Mutating an antibody Fv against a Dermabacter polyketide cyclase family protein

The target is a Dermabacter protein of the polyketide cyclase / dehydrase and lipid transport family. Its site is a largely helical surface, rich in acidic residues, beside loops carrying hydrophobic side chains.

Target sequence: MSDARTLSRTDYTFRARGHFALSQDEAWDRMTQQWLPAWLGLQSIPLMVGGPLVKNPGKNRQIIGKVLGSALGHRIRVEYDSPLVSARIIVQATLMEDEGATVLELDVEHAPSHDALETLREAWSERVAAAEAEVAREHEAHRAL

Starting Fv: VH: QVQLQESGPGLVKPSETLSLTCTVSGFLVSFNFLHWVRQAPGKGLEWLGVITHNGNTFYNTPFTSRLTISVDTSKNQFSLKLSSVTAADTAVYYCARVLMLAIAHWGQGTLVTVSS VL: EIVLTQSPDFQSVTPKEKVTITCRASQSVQILLHWYQQKPDQSPKLLIKHISKLESGIPSRFSGSGSGTDFTLTINSLEAEDAATYYCQQSFQWPYTFGQGTKLEIK

Co-folded model of the target and the binder:
Amino acid sequence: MSDARTLSRTDYTFRARGHFALSQDEAWDRMTQQWLPAWLGLQSIPLMVGGPLVKNPGKNRQIIGKVLGSALGHRIRVEYDSPLVSARIIVQATLMEDEGATVLELDVEHAPSHDALETLREAWSERVAAAEAEVAREHEAHRAL
Amino acid sequence: QVQLQESGPGLVKPSETLSLTCTVSGFLVSFNFLHWVRQAPGKGLEWLGVITHNGNTFYNTPFTSRLTISVDTSKNQFSLKLSSVTAADTAVYYCARVLMLAIAHWGQGTLVTVSS
Amino acid sequence: EIVLTQSPDFQSVTPKEKVTITCRASQSVQILLHWYQQKPDQSPKLLIKHISKLESGIPSRFSGSGSGTDFTLTINSLEAEDAATYYCQQSFQWPYTFGQGTKLEIK
Repeated sequence: MSDARTLSRTDYTFRARGHFALSQDEAWDRMTQQWLPAWLGLQSIPLMVGGPLVKNPGKNRQIIGKVLGSALGHRIRVEYDSPLVSARIIVQATLMEDEGATVLELDVEHAPSHDALETLREAWSERVAAAEAEVAREHEAHRAL
Repeated sequence: QVQLQESGPGLVKPSETLSLTCTVSGFLVSFNFLHWVRQAPGKGLEWLGVITHNGNTFYNTPFTSRLTISVDTSKNQFSLKLSSVTAADTAVYYCARVLMLAIAHWGQGTLVTVSS
Repeated sequence: EIVLTQSPDFQSVTPKEKVTITCRASQSVQILLHWYQQKPDQSPKLLIKHISKLESGIPSRFSGSGSGTDFTLTINSLEAEDAATYYCQQSFQWPYTFGQGTKLEIK
């Protein structure tokens, strides 16, 4: 009897999830222009495969990672040097429609240890929850107008 | 339903400031890149500039000294000021919203005539 | 500044015919090339984004193709309501730029 569910590098992977009262195009723009750059400590990120993740543009410029995959409006996958765990990790953001709203699934992969995984899980879950709360406050404010 | 609507004086005297307001519904101005585009009568489309969600602006080269784009988040509006106008600034002015790096939503346009 | 050059400037076409409009960019804009339709006395309307992605509500007779610097808008089996001016536009960098436009008339 085989057990295909017990094997994986995904033991060092976690997923955070957020639900947003935004269309998928709106959520994509918010995530790629605001949330993901801020979470990575960058002013901006490129959207095309191979694009470098650049820290401190202009002054002490440093490449800390790159875009590994991109399906515009749906998914972006990057690798970057995480200061939280002093290691290169993979972050993938995937957007899915849910009856006029959008679900963000944020996967963090290649944590270098179990302790690093827990540090990353706490930080990234908090980031996604804060973004979710931000949009909820905006939606409430918009309805009041 | 997303709507953008331009408002402002339809006639402006030469050397004065053209001032337009875009009133927005269906999204919040504070979290969008907001653009102005114009079209002189019988001519093509000309991009004027953008204000980002951080309040940063970029103006097309011919307008860098005369154009101001600003946001009023309390009214969910953004605006255009173009100083020192001439007859060459006579055009239909459109406010616009970009999604996925394409201009997804356009205002209805308002004609501004620069004439004595 | 990225210059977009459309061809032709003007075309008079018979209904049901295939129409092709080209747009050539002065440098690569990757996939960030979009097409707009503007009918007389109306605002422009986004038809196609990212070279070939048809916007919701746009008839399937419209299609886009190309890569990098050479792009094409195709109308398969032209309808009378397609009489309009068509613009390409790039968003690869600021300033955004438009092609000069292609006016289609129905004959």

All structures and outcomes here are computed, so every change in binding is a prediction rather than a measurement. Binder residues are marked HC (heavy chain) or LC (light chain) and numbered sequentially along each chain; unmarked residues belong to the target. Each trial modifies the running best, initially the starting Fv.

Trial 1. What follows from HC V98H + HC M100F in CDR-H3, with LC Q30I in CDR-L1? Result: predicted affinity is far lower. Originally, HC M100 rests against D25, W28, L72 and G73, its backbone hydrogen-bonded to D29, while HC V98 grazes D29 and LC Q30 grazes M48. The variant has no reliable pose; the new rings may crowd the site.

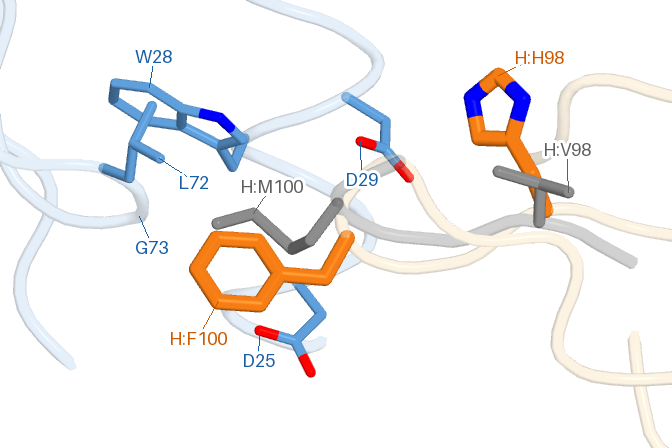
HC M100F + HC V98H near D25, W28, D29 and L72, with old side chains gray, new ones orange and target residues blue. Throughout, dashed lines are the polar contacts of just the one model drawn; some don't hold up in repeat predictions, and the text doesn't count them.

Trial 2. How does HC G26Q + HC F27Y + HC L99T fare? Result: it scores far below the start. The original CDR-H1 pair only brushes the target around H142, whereas HC L99 in CDR-H3 lies against D25 and E26. Threonine may cover that surface less well, but the model cannot place the variant confidently.

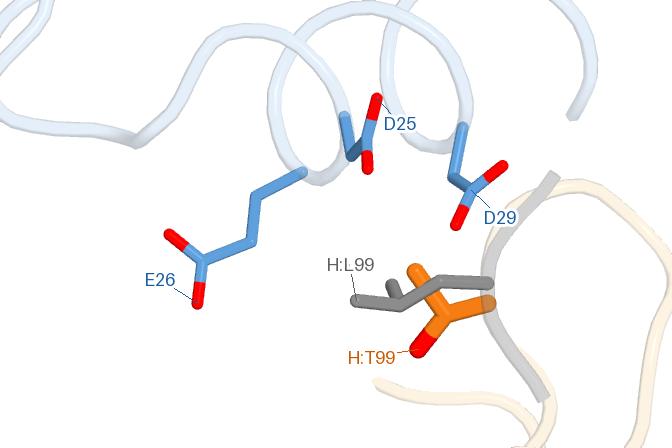
HC L99T beside D25, E26 and D29.

Trial 3. What about HC F27H + HC V98E + LC K53H? Result: by the model, it is much less likely to bind. The replaced residues lightly touch H142, D29 and H74, respectively. No dependable pose emerges, though adding glutamate and removing a CDR-L2 lysine plausibly suits an acidic site poorly.

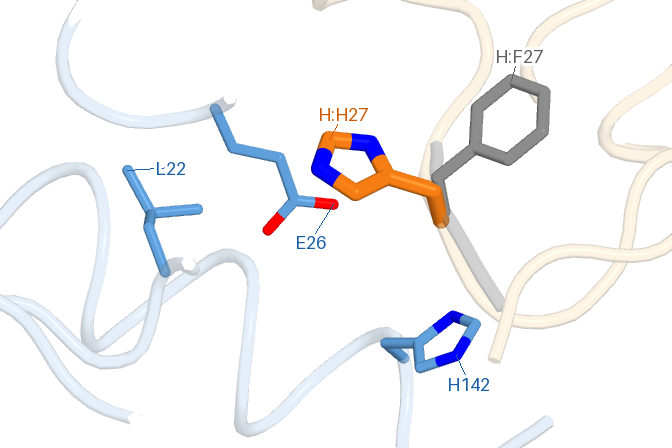
HC F27H, overlaid on the earlier pose, near L22, E26 and H142.

Trial 4. Where does HC L28S + HC F31Y + HC M100L land? Result: it comes out far behind in the prediction. In the starting CDR-H1, HC L28 meets E138 and H142, and HC F31 meets R30 and E138. Serine offers less nonpolar surface, and leucine reshapes the side chain facing W28, but the pose is uncertain and the cause unresolved.

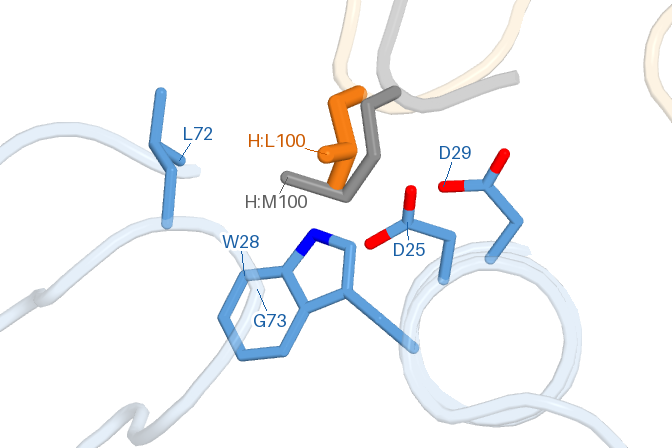
HC M100L among D25, W28, D29 and L72.

Trial 5. What does HC L28D + HC L99F + LC I31F do? Result: it underperforms badly in silico, with no convincing pose. Aspartate may repel E138. The phenylalanines may be too bulky where HC L99 lies on D25 and E26, and where LC I31 of CDR-L1 meets M48 and L72.

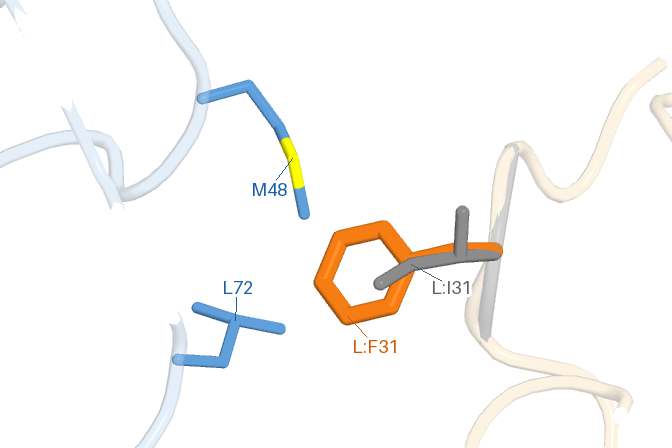
LC I31F, overlaid on the earlier pose, beside M48 and L72.

Trial 6. How does HC G26H + HC H53Y + HC M100H compare? Result: it scores about level with the start and is not kept. The pose shifts, and HC H100 hydrogen-bonds to D25 while retaining W28, L72 and D29. In CDR-H2, HC Y53 trades Q33 and Q34 for R30, bonding to its backbone; HC H26 makes no lasting contact. HC S30 gains a hydrogen bond to H142, but lost packing, including HC L99 on E26, may offset the gains.

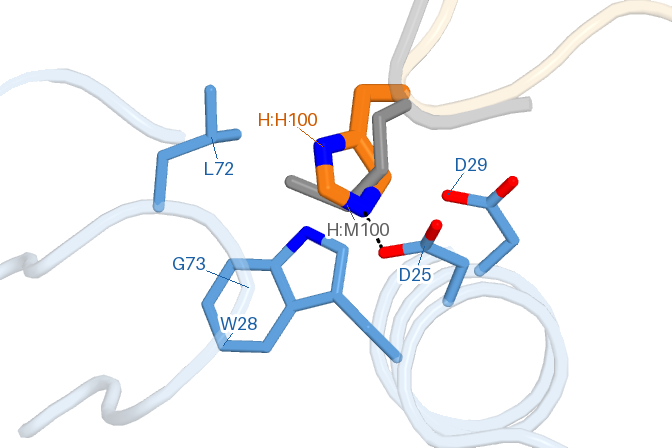
HC M100H with D25, W28, D29 and L72.

Trial 7. What happens with HC R97L alone, in CDR-H3? Result: predicted affinity is much lower. Arginine lies against E26 and forms a salt bridge, which neutral leucine cannot do. The variant has no trustworthy pose, suggesting that this charge pair anchors the interface.

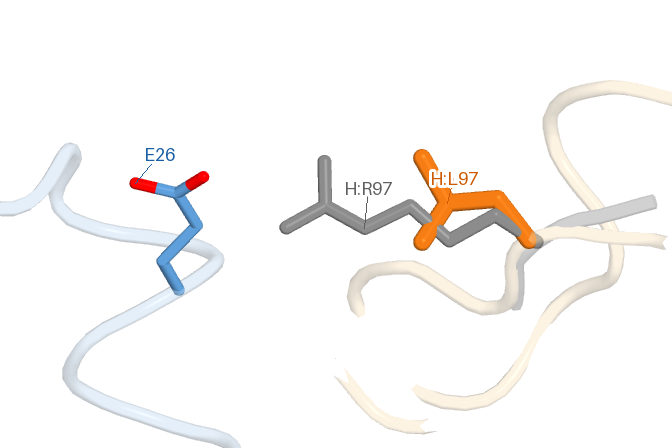
HC R97L next to E26.

Trial 8. And HC M100G + HC A102Y + LC Q30G? Result: it scores far below the start, without a settled pose. Glycine removes the side chain facing W28 and L72 and may loosen CDR-H3. Added bulk at HC A102, previously without steady contact, or losing LC Q30 near M48 could also contribute.

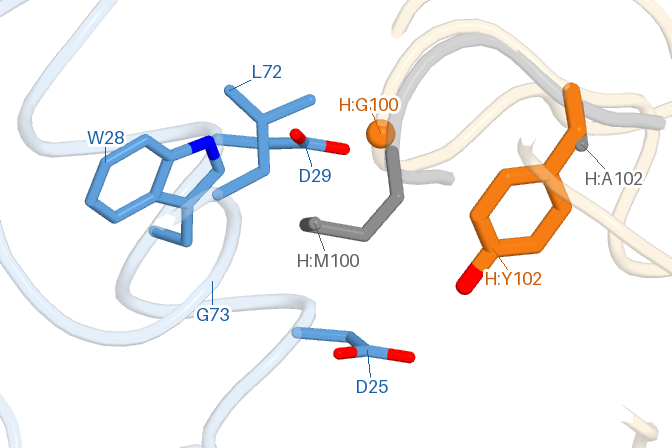
HC M100G + HC A102Y, overlaid on the earlier pose, near D25, W28 and L72.

Trial 9. What is the effect of HC L28F? Result: predicted affinity is essentially unchanged, and the start remains the running best. Phenylalanine keeps the contact with H142 but gives up E138, so this CDR-H1 position seems to tolerate a larger hydrophobic group without profiting from it.

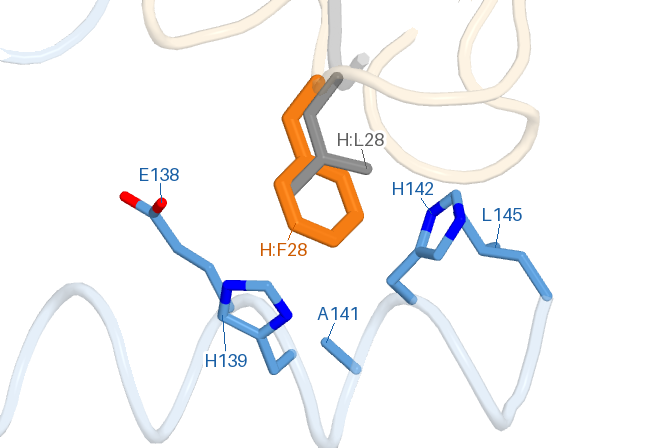
HC L28F near E138, H139 and H142.

Trial 10. How does HC M100I fare? Result: it outperforms the start in silico and becomes the running best. Isoleucine keeps methionine's packing partners and backbone bond to D29, while LC I31 loses contact with M48. The contacts do not explain the gain; perhaps the stiffer, beta-branched side chain sacrifices less freedom against W28 and L72.

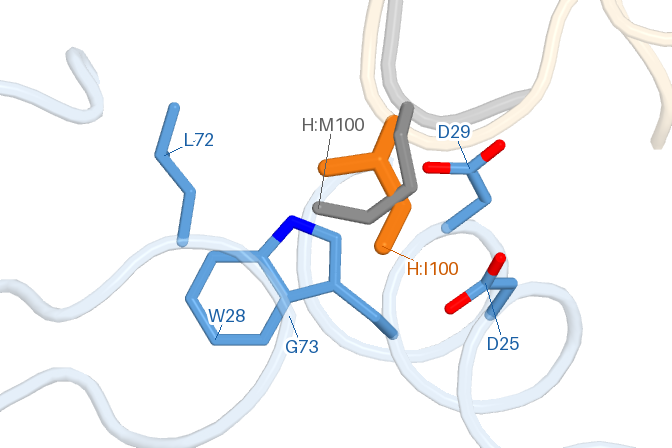
HC M100I among D25, W28, D29, L72 and G73.

Trial 11. What comes of HC F31Y + HC I100M + LC Q93E? Result: it falls behind the running best in the prediction. Both HC positions keep their partners, and LC position 93 in CDR-L3 stays uninvolved. Undoing the isoleucine mutation is the likeliest cause, given trial 10.

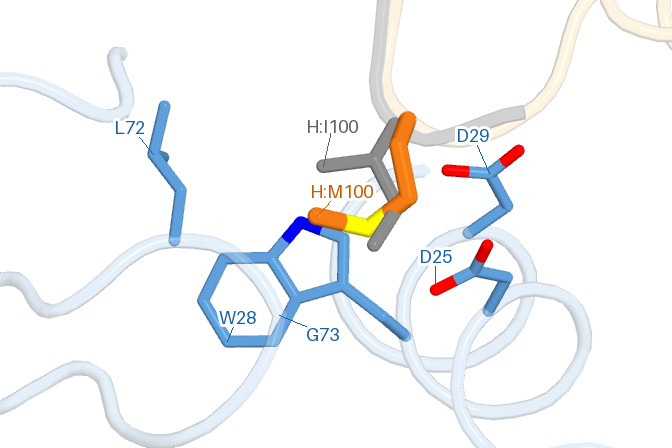
HC I100M beside D25, W28 and L72.

Trial 12. What about HC F31Y + HC H53Y + LC Q30D? Result: the model rates it less likely to bind. In a shifted pose, HC Y31 reaches L22, E26 and V135 and hydrogen-bonds to H139, HC Y53 moves to R30, and LC D30 stays on M48. HC R97 and HC L99 both lose packing against E26, which may outweigh the new contacts.

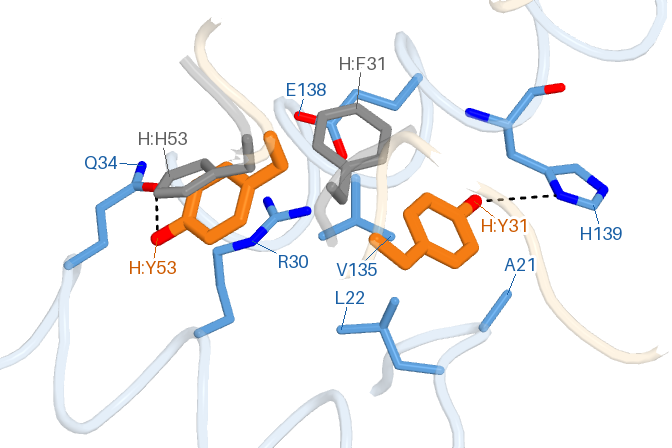
HC F31Y + HC H53Y near L22, R30, E138 and H139, with the old binder overlaid on the new pose.

Trial 13. Where does HC H53D + HC L99N + HC I100L land? Result: predicted affinity is far lower, and no clear pose is found. The mutations alter residues that contact Q33, E26 and W28, respectively. Trials 2 and 4 also fare poorly with a polar HC position 99 or with HC L100, but neither feature is tested alone.

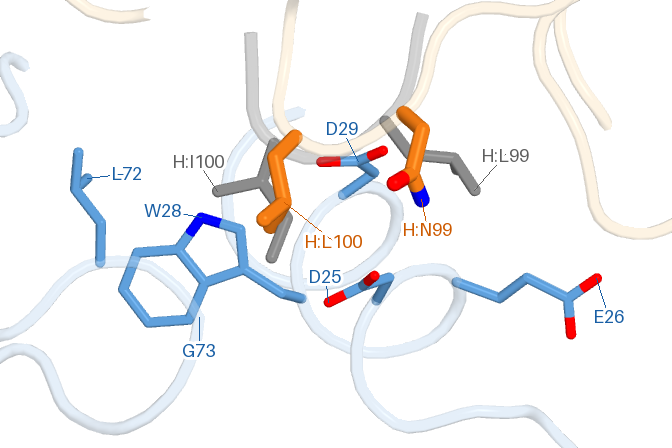
HC I100L + HC L99N near D25, E26, W28 and L72.

Trial 14. How does HC F31Y + HC F33A + LC Q30N compare? Result: it scores above the running best, and all three mutations carry forward. HC Y31 keeps R30 and E138 and adds a hydrogen bond to E138. HC A33 lets go of Q33, perhaps making room for HC H53, which now hydrogen-bonds to Q33 and leaves Q34. LC N30 remains on M48. Since HC F31Y also appears in losing trials, any benefit seems to depend on context.

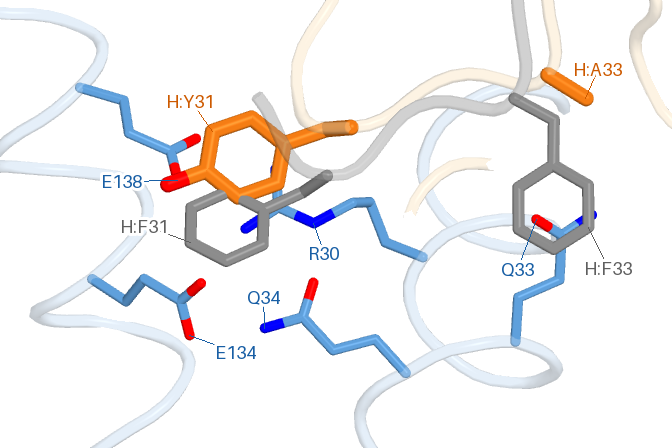
HC F31Y + HC F33A near R30, Q33, Q34 and E138.

Trial 15. What does HC Y31E do? Result: it underperforms heavily in silico. Glutamate gains a salt bridge to R30 and a hydrogen bond to Q34, but sits close to E134 and E138, and HC H53 loses its bond to Q33. Repulsion and the missing ring probably cost more than the bridge returns.

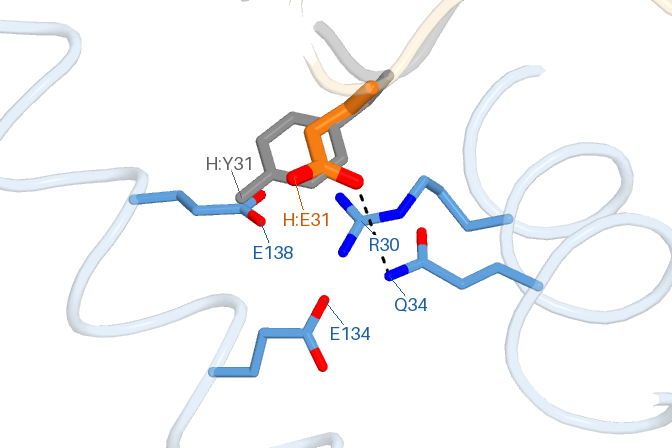
HC Y31E among R30, Q34, E134 and E138.

Trial 16. What follows from HC A33D + HC T52D + LC F92N, in CDR-H1, CDR-H2 and CDR-L3? Result: it comes out ahead in the prediction and becomes the running best. None of these positions holds steady contact beforehand; afterward only HC D33 brushes Q33, and HC I100 loses G73. The contacts leave this gain unexplained.

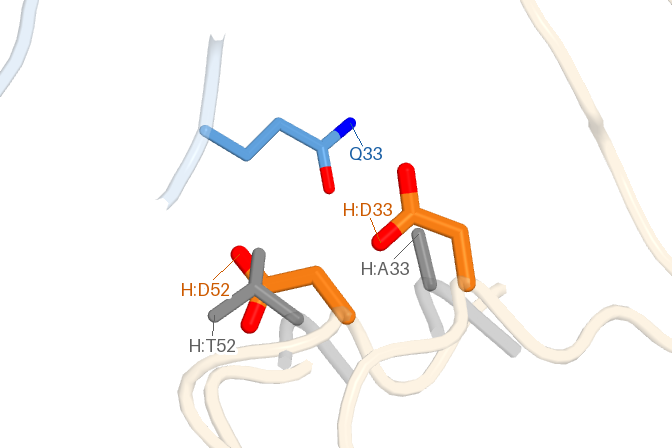
HC A33D + HC T52D near Q33.

The overall best combines HC F31Y + HC F33D + HC T52D + HC M100I + LC Q30N + LC F92N. Its modelled interface is confident, and its predicted affinity is far higher than the start's.

Final Fv: VH: QVQLQESGPGLVKPSETLSLTCTVSGFLVSYNDLHWVRQAPGKGLEWLGVIDHNGNTFYNTPFTSRLTISVDTSKNQFSLKLSSVTAADTAVYYCARVLILAIAHWGQGTLVTVSS VL: EIVLTQSPDFQSVTPKEKVTITCRASQSVNILLHWYQQKPDQSPKLLIKHISKLESGIPSRFSGSGSGTDFTLTINSLEAEDAATYYCQQSNQWPYTFGQGTKLEIK

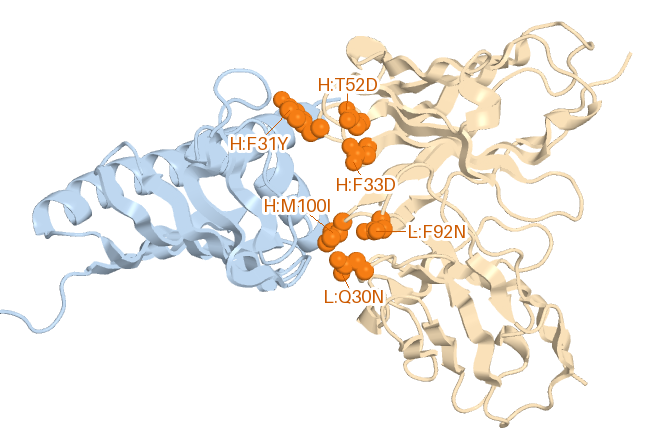
The final complex, with the target pale blue, the binder pale orange and side chains that differ from the start as orange spheres.

The predictions favor an interface centered on CDR-H3: HC R97 pairing with E26, HC L99 covering D25 and E26, and isoleucine at HC position 100 against W28 and L72, its backbone bonded to D29. Alongside, they favor an aromatic ring at HC position 31, over R30 and E138, and HC H53 hydrogen-bonding to Q33. In the final model, hydrophobic LC I31 meets M48 and L72, LC H50 rests on L72, framework LC K49 forms a salt bridge with D25, and LC K53 hydrogen-bonds to H74.

The predictions argue most clearly against replacing HC R97 with a nonpolar residue or placing an acid beside E134 and E138, although acids are accepted at the peripheral HC positions 33 and 52. Less certainly, since the mutations come in groups, they disfavor replacing HC L99 or putting glycine, leucine or phenylalanine at HC position 100. New hydrogen bonds bring no predicted gain in the variants that also lose packing against E26.